# Antibody variants on the helical face of Atu4724

The binder covered a mostly helical surface of the UPF0337 protein Atu4724, where a lysine-rich stretch lay beside a patch of aspartates. It was an antibody Fv, and its heavy and light chain residues carry the prefixes H: and L:. Target residues have no prefix, and numbering is sequential along each chain. All structures and outcomes were computed, and none was measured by experiment.

Target sequence: MDWNRVEGNWKQMKGKVKEQWGKLTDDDLDVINGKREQLEGKIQERYGYEKDRTKKDIDDWYGRQGW

Starting design: VH: QVQLVESGGGVVRPGRSLRLSCAASGFTFSSYEMNWVRQAPGKGLEWVAYITKRRGVAYYRDSVKGRFTISRDDSKNTLYLQMNSLRTEDTAVYYCAREYTFTTISGAYYYIMDVWGLGTTVTVSS VL: DIVMTQSPLSLSVTPGEPASISCRSSQSLLLSPGENFLDWYLQKPGHSPQLLIYLASNRFSGVPDRFSGSGSGTEYTLKISRVEAEDVGVYYCMQVLQISLTFGQGTKLEIK

Modelled complex:
Amino acid sequence: MDWNRVEGNWKQMKGKVKEQWGKLTDDDLDVINGKREQLEGKIQERYGYEKDRTKKDIDDWYGRQGW
Amino acid sequence: QVQLVESGGGVVRPGRSLRLSCAASGFTFSSYEMNWVRQAPGKGLEWVAYITKRRGVAYYRDSVKGRFTISRDDSKNTLYLQMNSLRTEDTAVYYCAREYTFTTISGAYYYIMDVWGLGTTVTVSS
Amino acid sequence: DIVMTQSPLSLSVTPGEPASISCRSSQSLLLSPGENFLDWYLQKPGHSPQLLIYLASNRFSGVPDRFSGSGSGTEYTLKISRVEAEDVGVYYCMQVLQISLTFGQGTKLEIK
């Protein structure tokens, strides 16, 4: 996984992230600012998921983006 | 009618400050993200700064970071650019531009600058 | 920053003839298959810029169909099938992939 591809394109990638995790607000996406750890924290906050599930969901999502 | 009108340009010496304003009308200003773009005499276009809607997260080109501050007052439908420690290379026409955002088929956000102001001229010379 | 390089920098065209402007980026502007984050702008003499093409190939509202955009990855082309007097000005490509937007140097189009 090369998370720099998400971070470097965050302005555009926000739409894809919001499509996957619809509970994230636009303000949440701006706070995240492409940082993986921030995305993990906001998903855990909004969805109540455990840490390991959140990491797996992000990895699975990343794998589906067709890099 | 959708319109952006810049003001506040002028002639100043290096090291001085100017504040540019961009008055918006004909649309819901608070729903749009905004840019400043400049053009030096006889040169091409150069992006300066970007501000998100609502709370206003700001982004800058490296050469102006720490000297320029983009801000917005949604109650006055006005975008600002505070320019401190001006340099001769900041000499340009400054445009404000509205970003219209849509979602592409893949789900990405796409941003277009669909409305531009008329520009205001800043000249920094000794 | 992504460097955008246009050619030619100046173009003189007989009215009614076609024109073609090339734009090259220092890295791919392709975020997803078929989605190229590249816009074209026209700045007419004495005016602010106006959008012509977005997503490399889509005409903006009100843009005549004689304008077309194509390309993918790092190479893009703007074509005007029949140049008219109103098309005079400077054409810029711009990448919209990164927050730090960058423009090409511009291509000045004149009528001869």

Each candidate was built on and compared with the baseline, the best design up to that point.

## The heavy chain at K11 and the aspartates

The first candidate carried H:Y111→R in CDR-H3, where the tyrosine had rested against K11 and hydrogen-bonded to its backbone. For this binder, the replacement was predicted to hinder binding severely. No reliable pose emerged, although a positive charge near K11 and K14 may have been repelled.

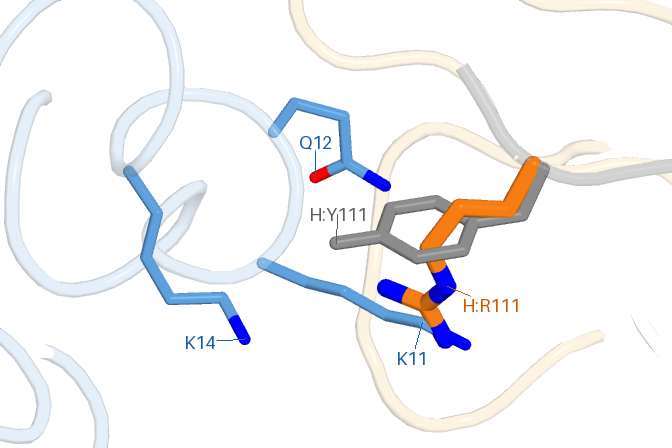
H:Y111→R is overlaid on the baseline pose, with the old side chain gray, the new one orange, and target K11, Q12 and K14 blue. Dashes in these pictures mark polar contacts in a single prediction; the discussion ignores those that don't recur across predictions.

H:E99→P replaced a CDR-H3 glutamate that formed a salt bridge with K11. Once it was introduced, the modelled interaction weakened sharply. The binder could not be placed with confidence, perhaps because proline both removed the charge and constrained the loop.

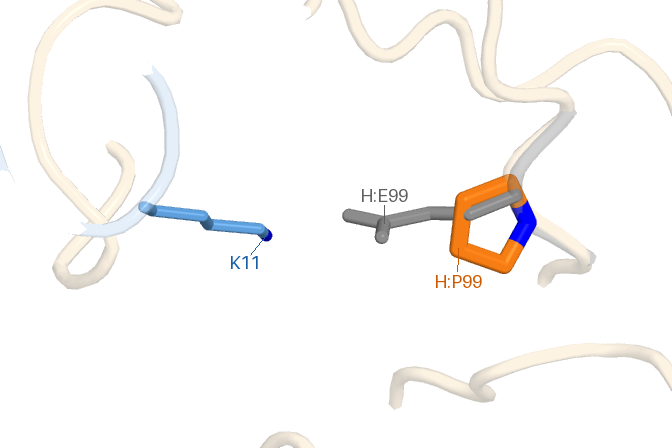
H:E99→P is overlaid on the baseline pose beside K11.

In CDR-H2, H:R54→H exchanged an arginine that made salt bridges with D26 and D27. The prediction was that binding would probably be left about as it was, and the baseline stood. Histidine only grazed D27, suggesting that those bridges contributed little net benefit.

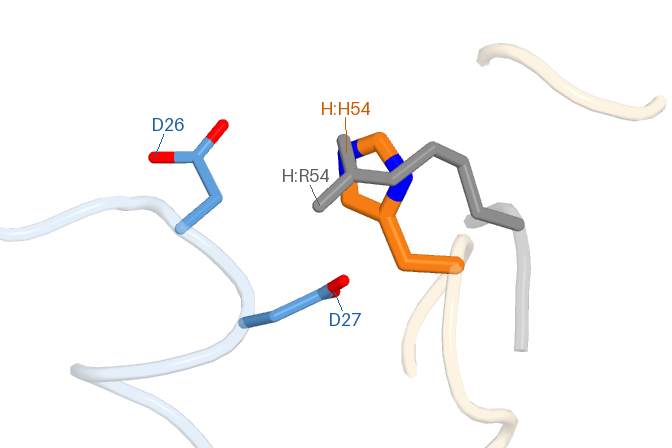
H:R54→H is shown with D26 and D27.

H:Y111→T was examined next, again replacing the tyrosine that lay against K11 and bonded to its backbone. Predicted binding was enhanced, and this candidate became the baseline. Threonine kept the packing without the hydrogen bond. A small, uncharged side chain may have fitted beside the lysine more easily than tyrosine or arginine.

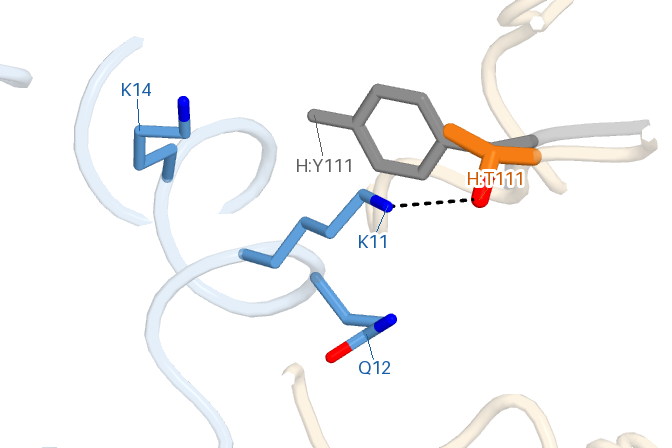
H:Y111→T is shown with K11, Q12 and K14.

H:T52→Y enlarged a CDR-H2 residue that scarcely reached D30. It came out behind the baseline in the predictions and was dropped. The ring lay against D30 and H:R54 gained packing with D26, but H:R55 lost its contact with D27. The added bulk may have shifted the loop unfavorably.

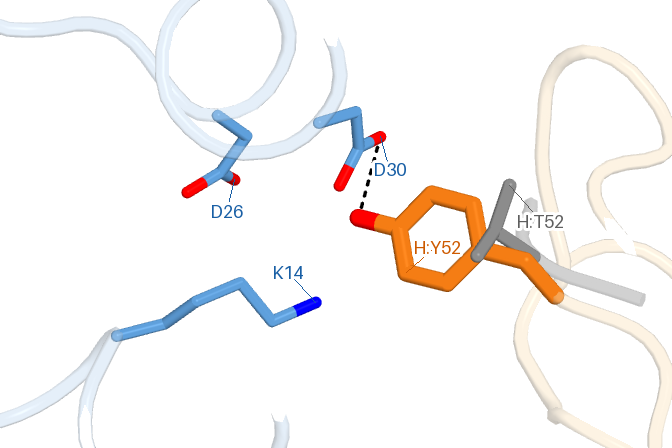
H:T52→Y is shown with K14, D26 and D30.

## Both chains along the lysine-rich helix

L:L101→F changed a CDR-L3 leucine that had no consistent contact with the target. In a word, the prediction was better, and the replacement joined the baseline. Phenylalanine reached K11, which also gained a salt bridge from H:E33. New hydrogen bonds linked H:Y109 to D26 and the L:L97 backbone to Q12. Meanwhile, K16 lost its bonds to the H:S106 and L:S32 side chains, and L:I99 left K11. The ring probably enclosed that lysine more snugly.

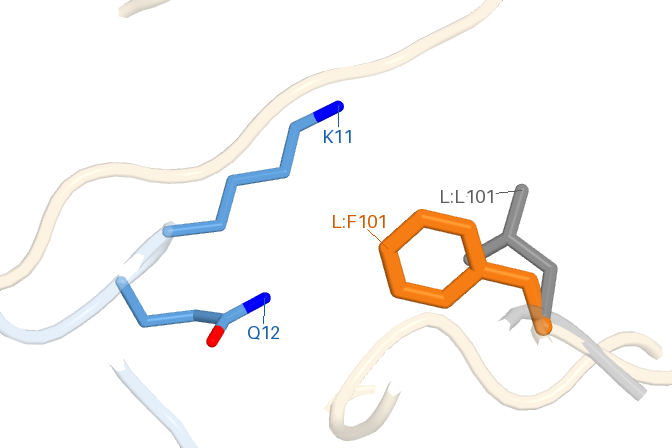
L:L101→F is shown with K11 and Q12.

The next candidate combined H:V57→N, H:A108→Y and L:S32→I. The CDR-H2 valine had touched D30, the CDR-H3 alanine had touched Q12, and the CDR-L1 serine had hydrogen-bonded through its backbone to W67. Together the replacements helped predicted binding, and all were carried forward.

H:N57 added a hydrogen bond to the D30 backbone, while H:Y108 spread across Q12, M13 and K16 and bonded to W67. L:I32 made no lasting contact. Elsewhere, L:L31 moved from M13 to Q12, H:Y109 lost its bond to D26, and L:L97 left N9. The new heavy chain contacts plausibly outweighed the losses, though this candidate could not apportion the credit.

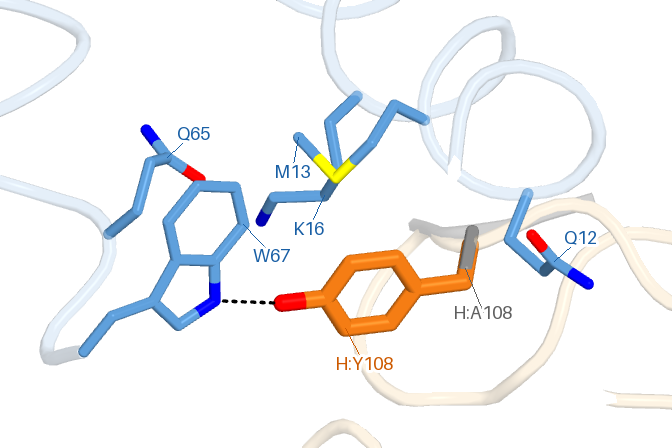
H:A108→Y is shown with Q12, M13, K16, Q65 and W67.

H:Y108→D then removed the ring that spanned Q12, M13 and K16 and bonded to W67. With it in place, the computed interaction weakened, so tyrosine stayed. Aspartate still touched Q12 and formed a salt bridge with K16, but the M13 and W67 contacts vanished, as did the H:S106 backbone bond to K16. Broad coverage seemed to be worth more here than a charge pair.

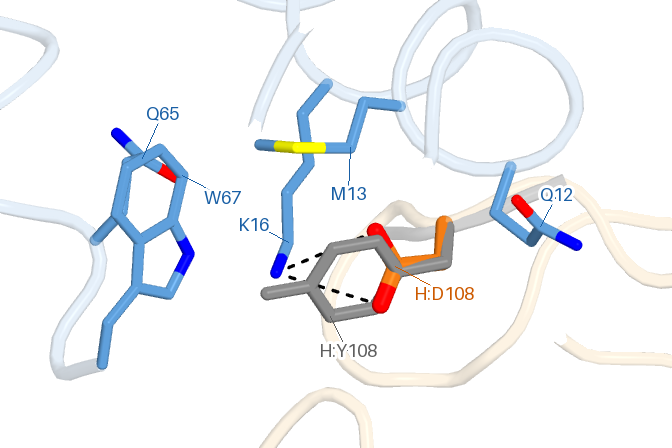
H:Y108→D is shown with Q12, M13, K16, Q65 and W67.

H:Y50→D, H:G107→T and L:F101→Q came together. Both aromatic residues had pressed against K11, and the CDR-H3 glycine had shared a backbone hydrogen bond with K16. Binding was expected to be compromised, and none was kept. H:T107 retained the backbone bond and added hydrogen bonds to K16 and E19, but H:D50 and L:Q101 hardly reached K11. Losing the rings around that lysine was the likeliest cost.

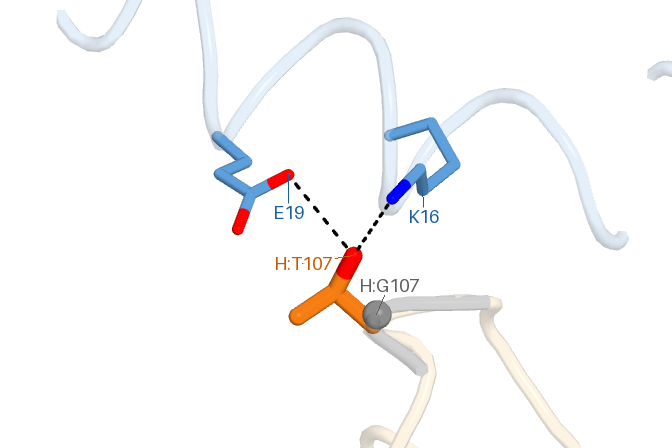
H:G107→T is shown with K16 and E19.

H:Y109→R was examined in CDR-H3, where tyrosine lay over Q12, K14 and G15 and bonded backbone to backbone with Q12. Predicted binding was greatly diminished. There was no trustworthy pose to inspect, but a flexible cation was probably a poor substitute for a flat ring on this positively charged helix.

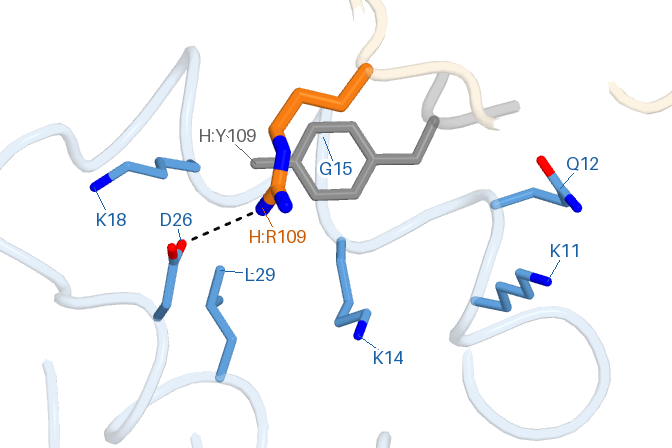
H:Y109→R is shown with nearby target residues, including Q12, K14, G15 and K18.

Another candidate joined H:K53→S, H:N57→V and H:Y108→G. The CDR-H2 lysine had formed a salt bridge with D26, the asparagine had bonded to the D30 backbone, and the tyrosine had contacted Q12, M13, K16 and W67. It came out far behind the baseline in the predictions.

H:S53 lost hold of the target, H:V57 kept only packing, and H:G108 merely brushed the helix. H:Y109 and L:L31 also stopped packing against Q12. New contacts from H:R54 and H:R55 to the aspartates apparently could not compensate, and no single replacement could be blamed.

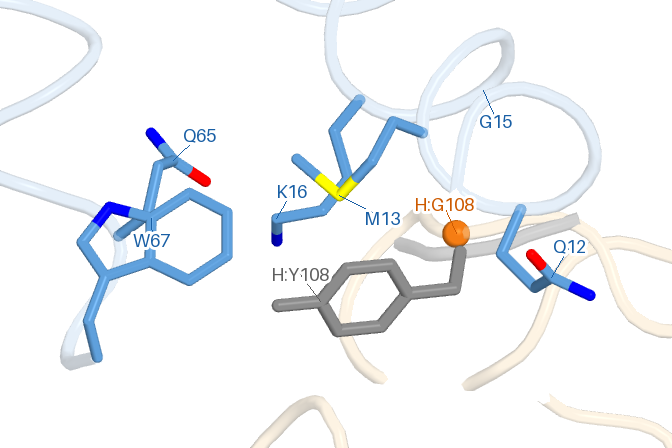
H:Y108→G is shown with Q12, M13, G15, K16, Q65 and W67.

## The light chain edge near Q12 and R5

L:L97→Y altered a CDR-L3 residue whose backbone bonded to Q12. The predicted effect was, in a word, neutral, and leucine stayed. The bond persisted and L:L31 regained contact with M13. A contact made through the backbone presumably depended little on which of these side chains was present.

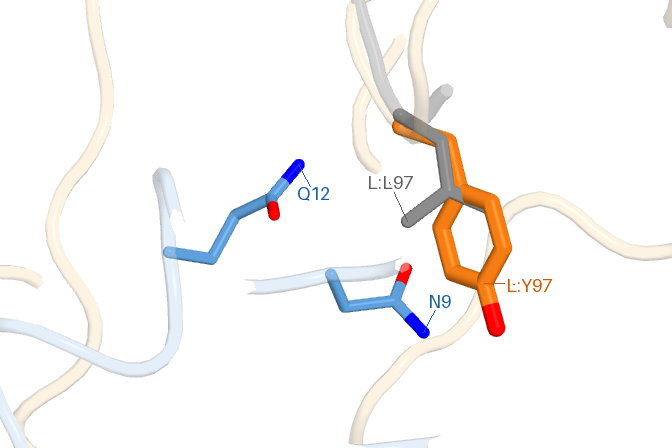
L:L97→Y is shown with N9 and Q12.

L:I32→S restored the starting serine in CDR-L1, where isoleucine had found no stable partner. For this binder, the replacement was predicted to help binding, and it entered the baseline. The serine backbone hydrogen-bonded to R5, perhaps because a small polar residue let the loop settle closer. This implied that the earlier combined gain had come despite L:I32.

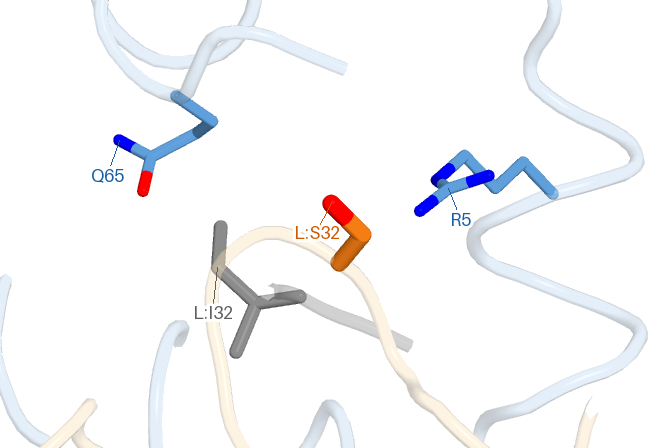
L:I32→S is shown with R5 and Q65.

## CDR-H2 and CDR-H3 across the helices

H:Y50→Q replaced the CDR-H2 ring that leaned on K11. Once it was introduced, the modelled interaction weakened greatly. Glutamine made only glancing contact with K11. The H:E33 salt bridge to K14 disappeared, along with hydrogen bonds from H:N57 to D30 and H:Y59 to N33. The ring probably both held the lysine and braced neighboring contacts.

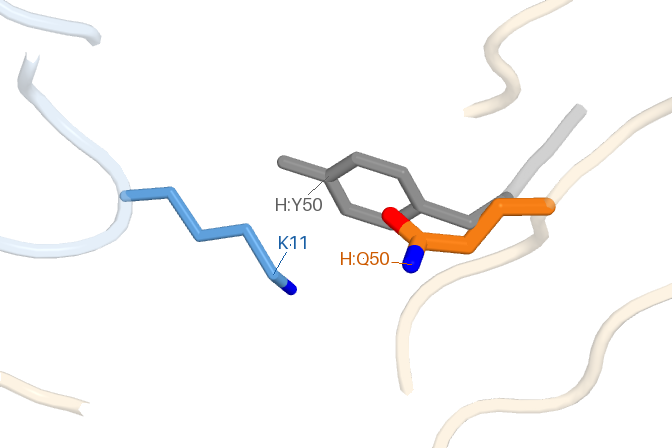
H:Y50→Q is shown with K11.

H:K53→S, H:R54→S and H:Y108→F removed, respectively, the salt bridge partners of D26 and D27 and the hydroxyl that bonded to W67. The calculation indicated that binding would probably be compromised, and the baseline stood. H:S53 had no steady partner, H:S54 touched D26 and bonded to D30, and H:R55 engaged D27 and D30. H:F108 kept the ring's packing and rested against W67 without a hydrogen bond. The lost charges, the lost hydroxyl or both could have been responsible.

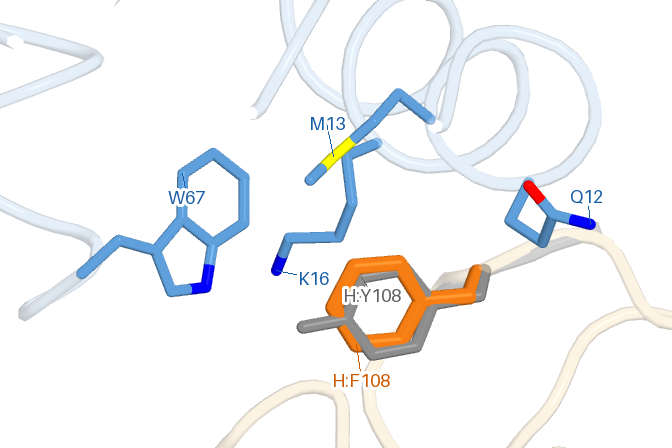
H:Y108→F is shown with Q12, M13, K16 and W67.

H:Y59→N, H:Y108→N and H:Y109→G were examined together. H:Y59 in CDR-H2 had bonded to N33, while the CDR-H3 tyrosines had covered the helix from Q12 to K16. Predicted binding was severely diminished. No dependable pose remained to explain this, although removing so much aromatic surface was a plausible cause.

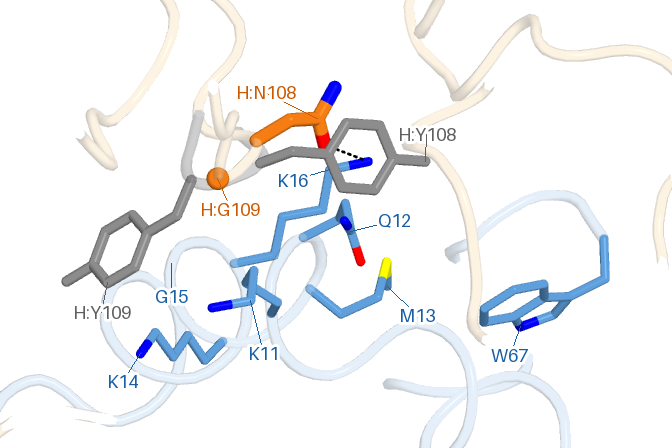
H:Y109→G and H:Y108→N are shown with K11 through K16 and W67.

## The interface as a whole

The best design carried H:V57→N, H:A108→Y, H:Y111→T and L:L101→F. It ranked far above the start, with a confidently predicted interface.

Final design: VH: QVQLVESGGGVVRPGRSLRLSCAASGFTFSSYEMNWVRQAPGKGLEWVAYITKRRGNAYYRDSVKGRFTISRDDSKNTLYLQMNSLRTEDTAVYYCAREYTFTTISGYYYTIMDVWGLGTTVTVSS VL: DIVMTQSPLSLSVTPGEPASISCRSSQSLLLSPGENFLDWYLQKPGHSPQLLIYLASNRFSGVPDRFSGSGSGTEYTLKISRVEAEDVGVYYCMQVLQISFTFGQGTKLEIK

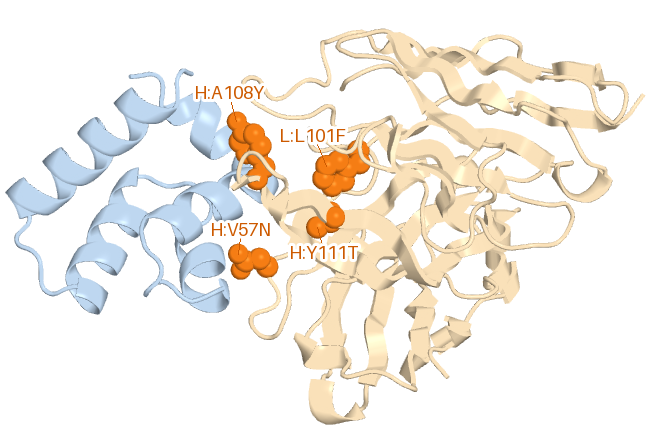
The final complex is shown with the target pale blue, the binder pale orange, and side chains that differ from the start as orange spheres.

The predictions favored a binder that enclosed K11 with aromatic rings at H:50 and L:101, a compact threonine at H:111, and glutamates at H:33 and H:99 to pair with its charge. From Q12 to K16, they favored tyrosines at H:108 and H:109, supported by backbone hydrogen bonds from CDR-H3 and CDR-L3. At the light chain edge, serine suited L:32 better than isoleucine.

At the aspartates, the favored design used H:K53 and H:N57, though neither was tested alone, and H:54 tolerated histidine. The predictions argued against arginine at H:109 or H:111, proline at H:99 and a bulky ring at H:52. They also disfavored trading the rings at H:50 or H:108 for smaller polar side chains, even when the trade created a salt bridge.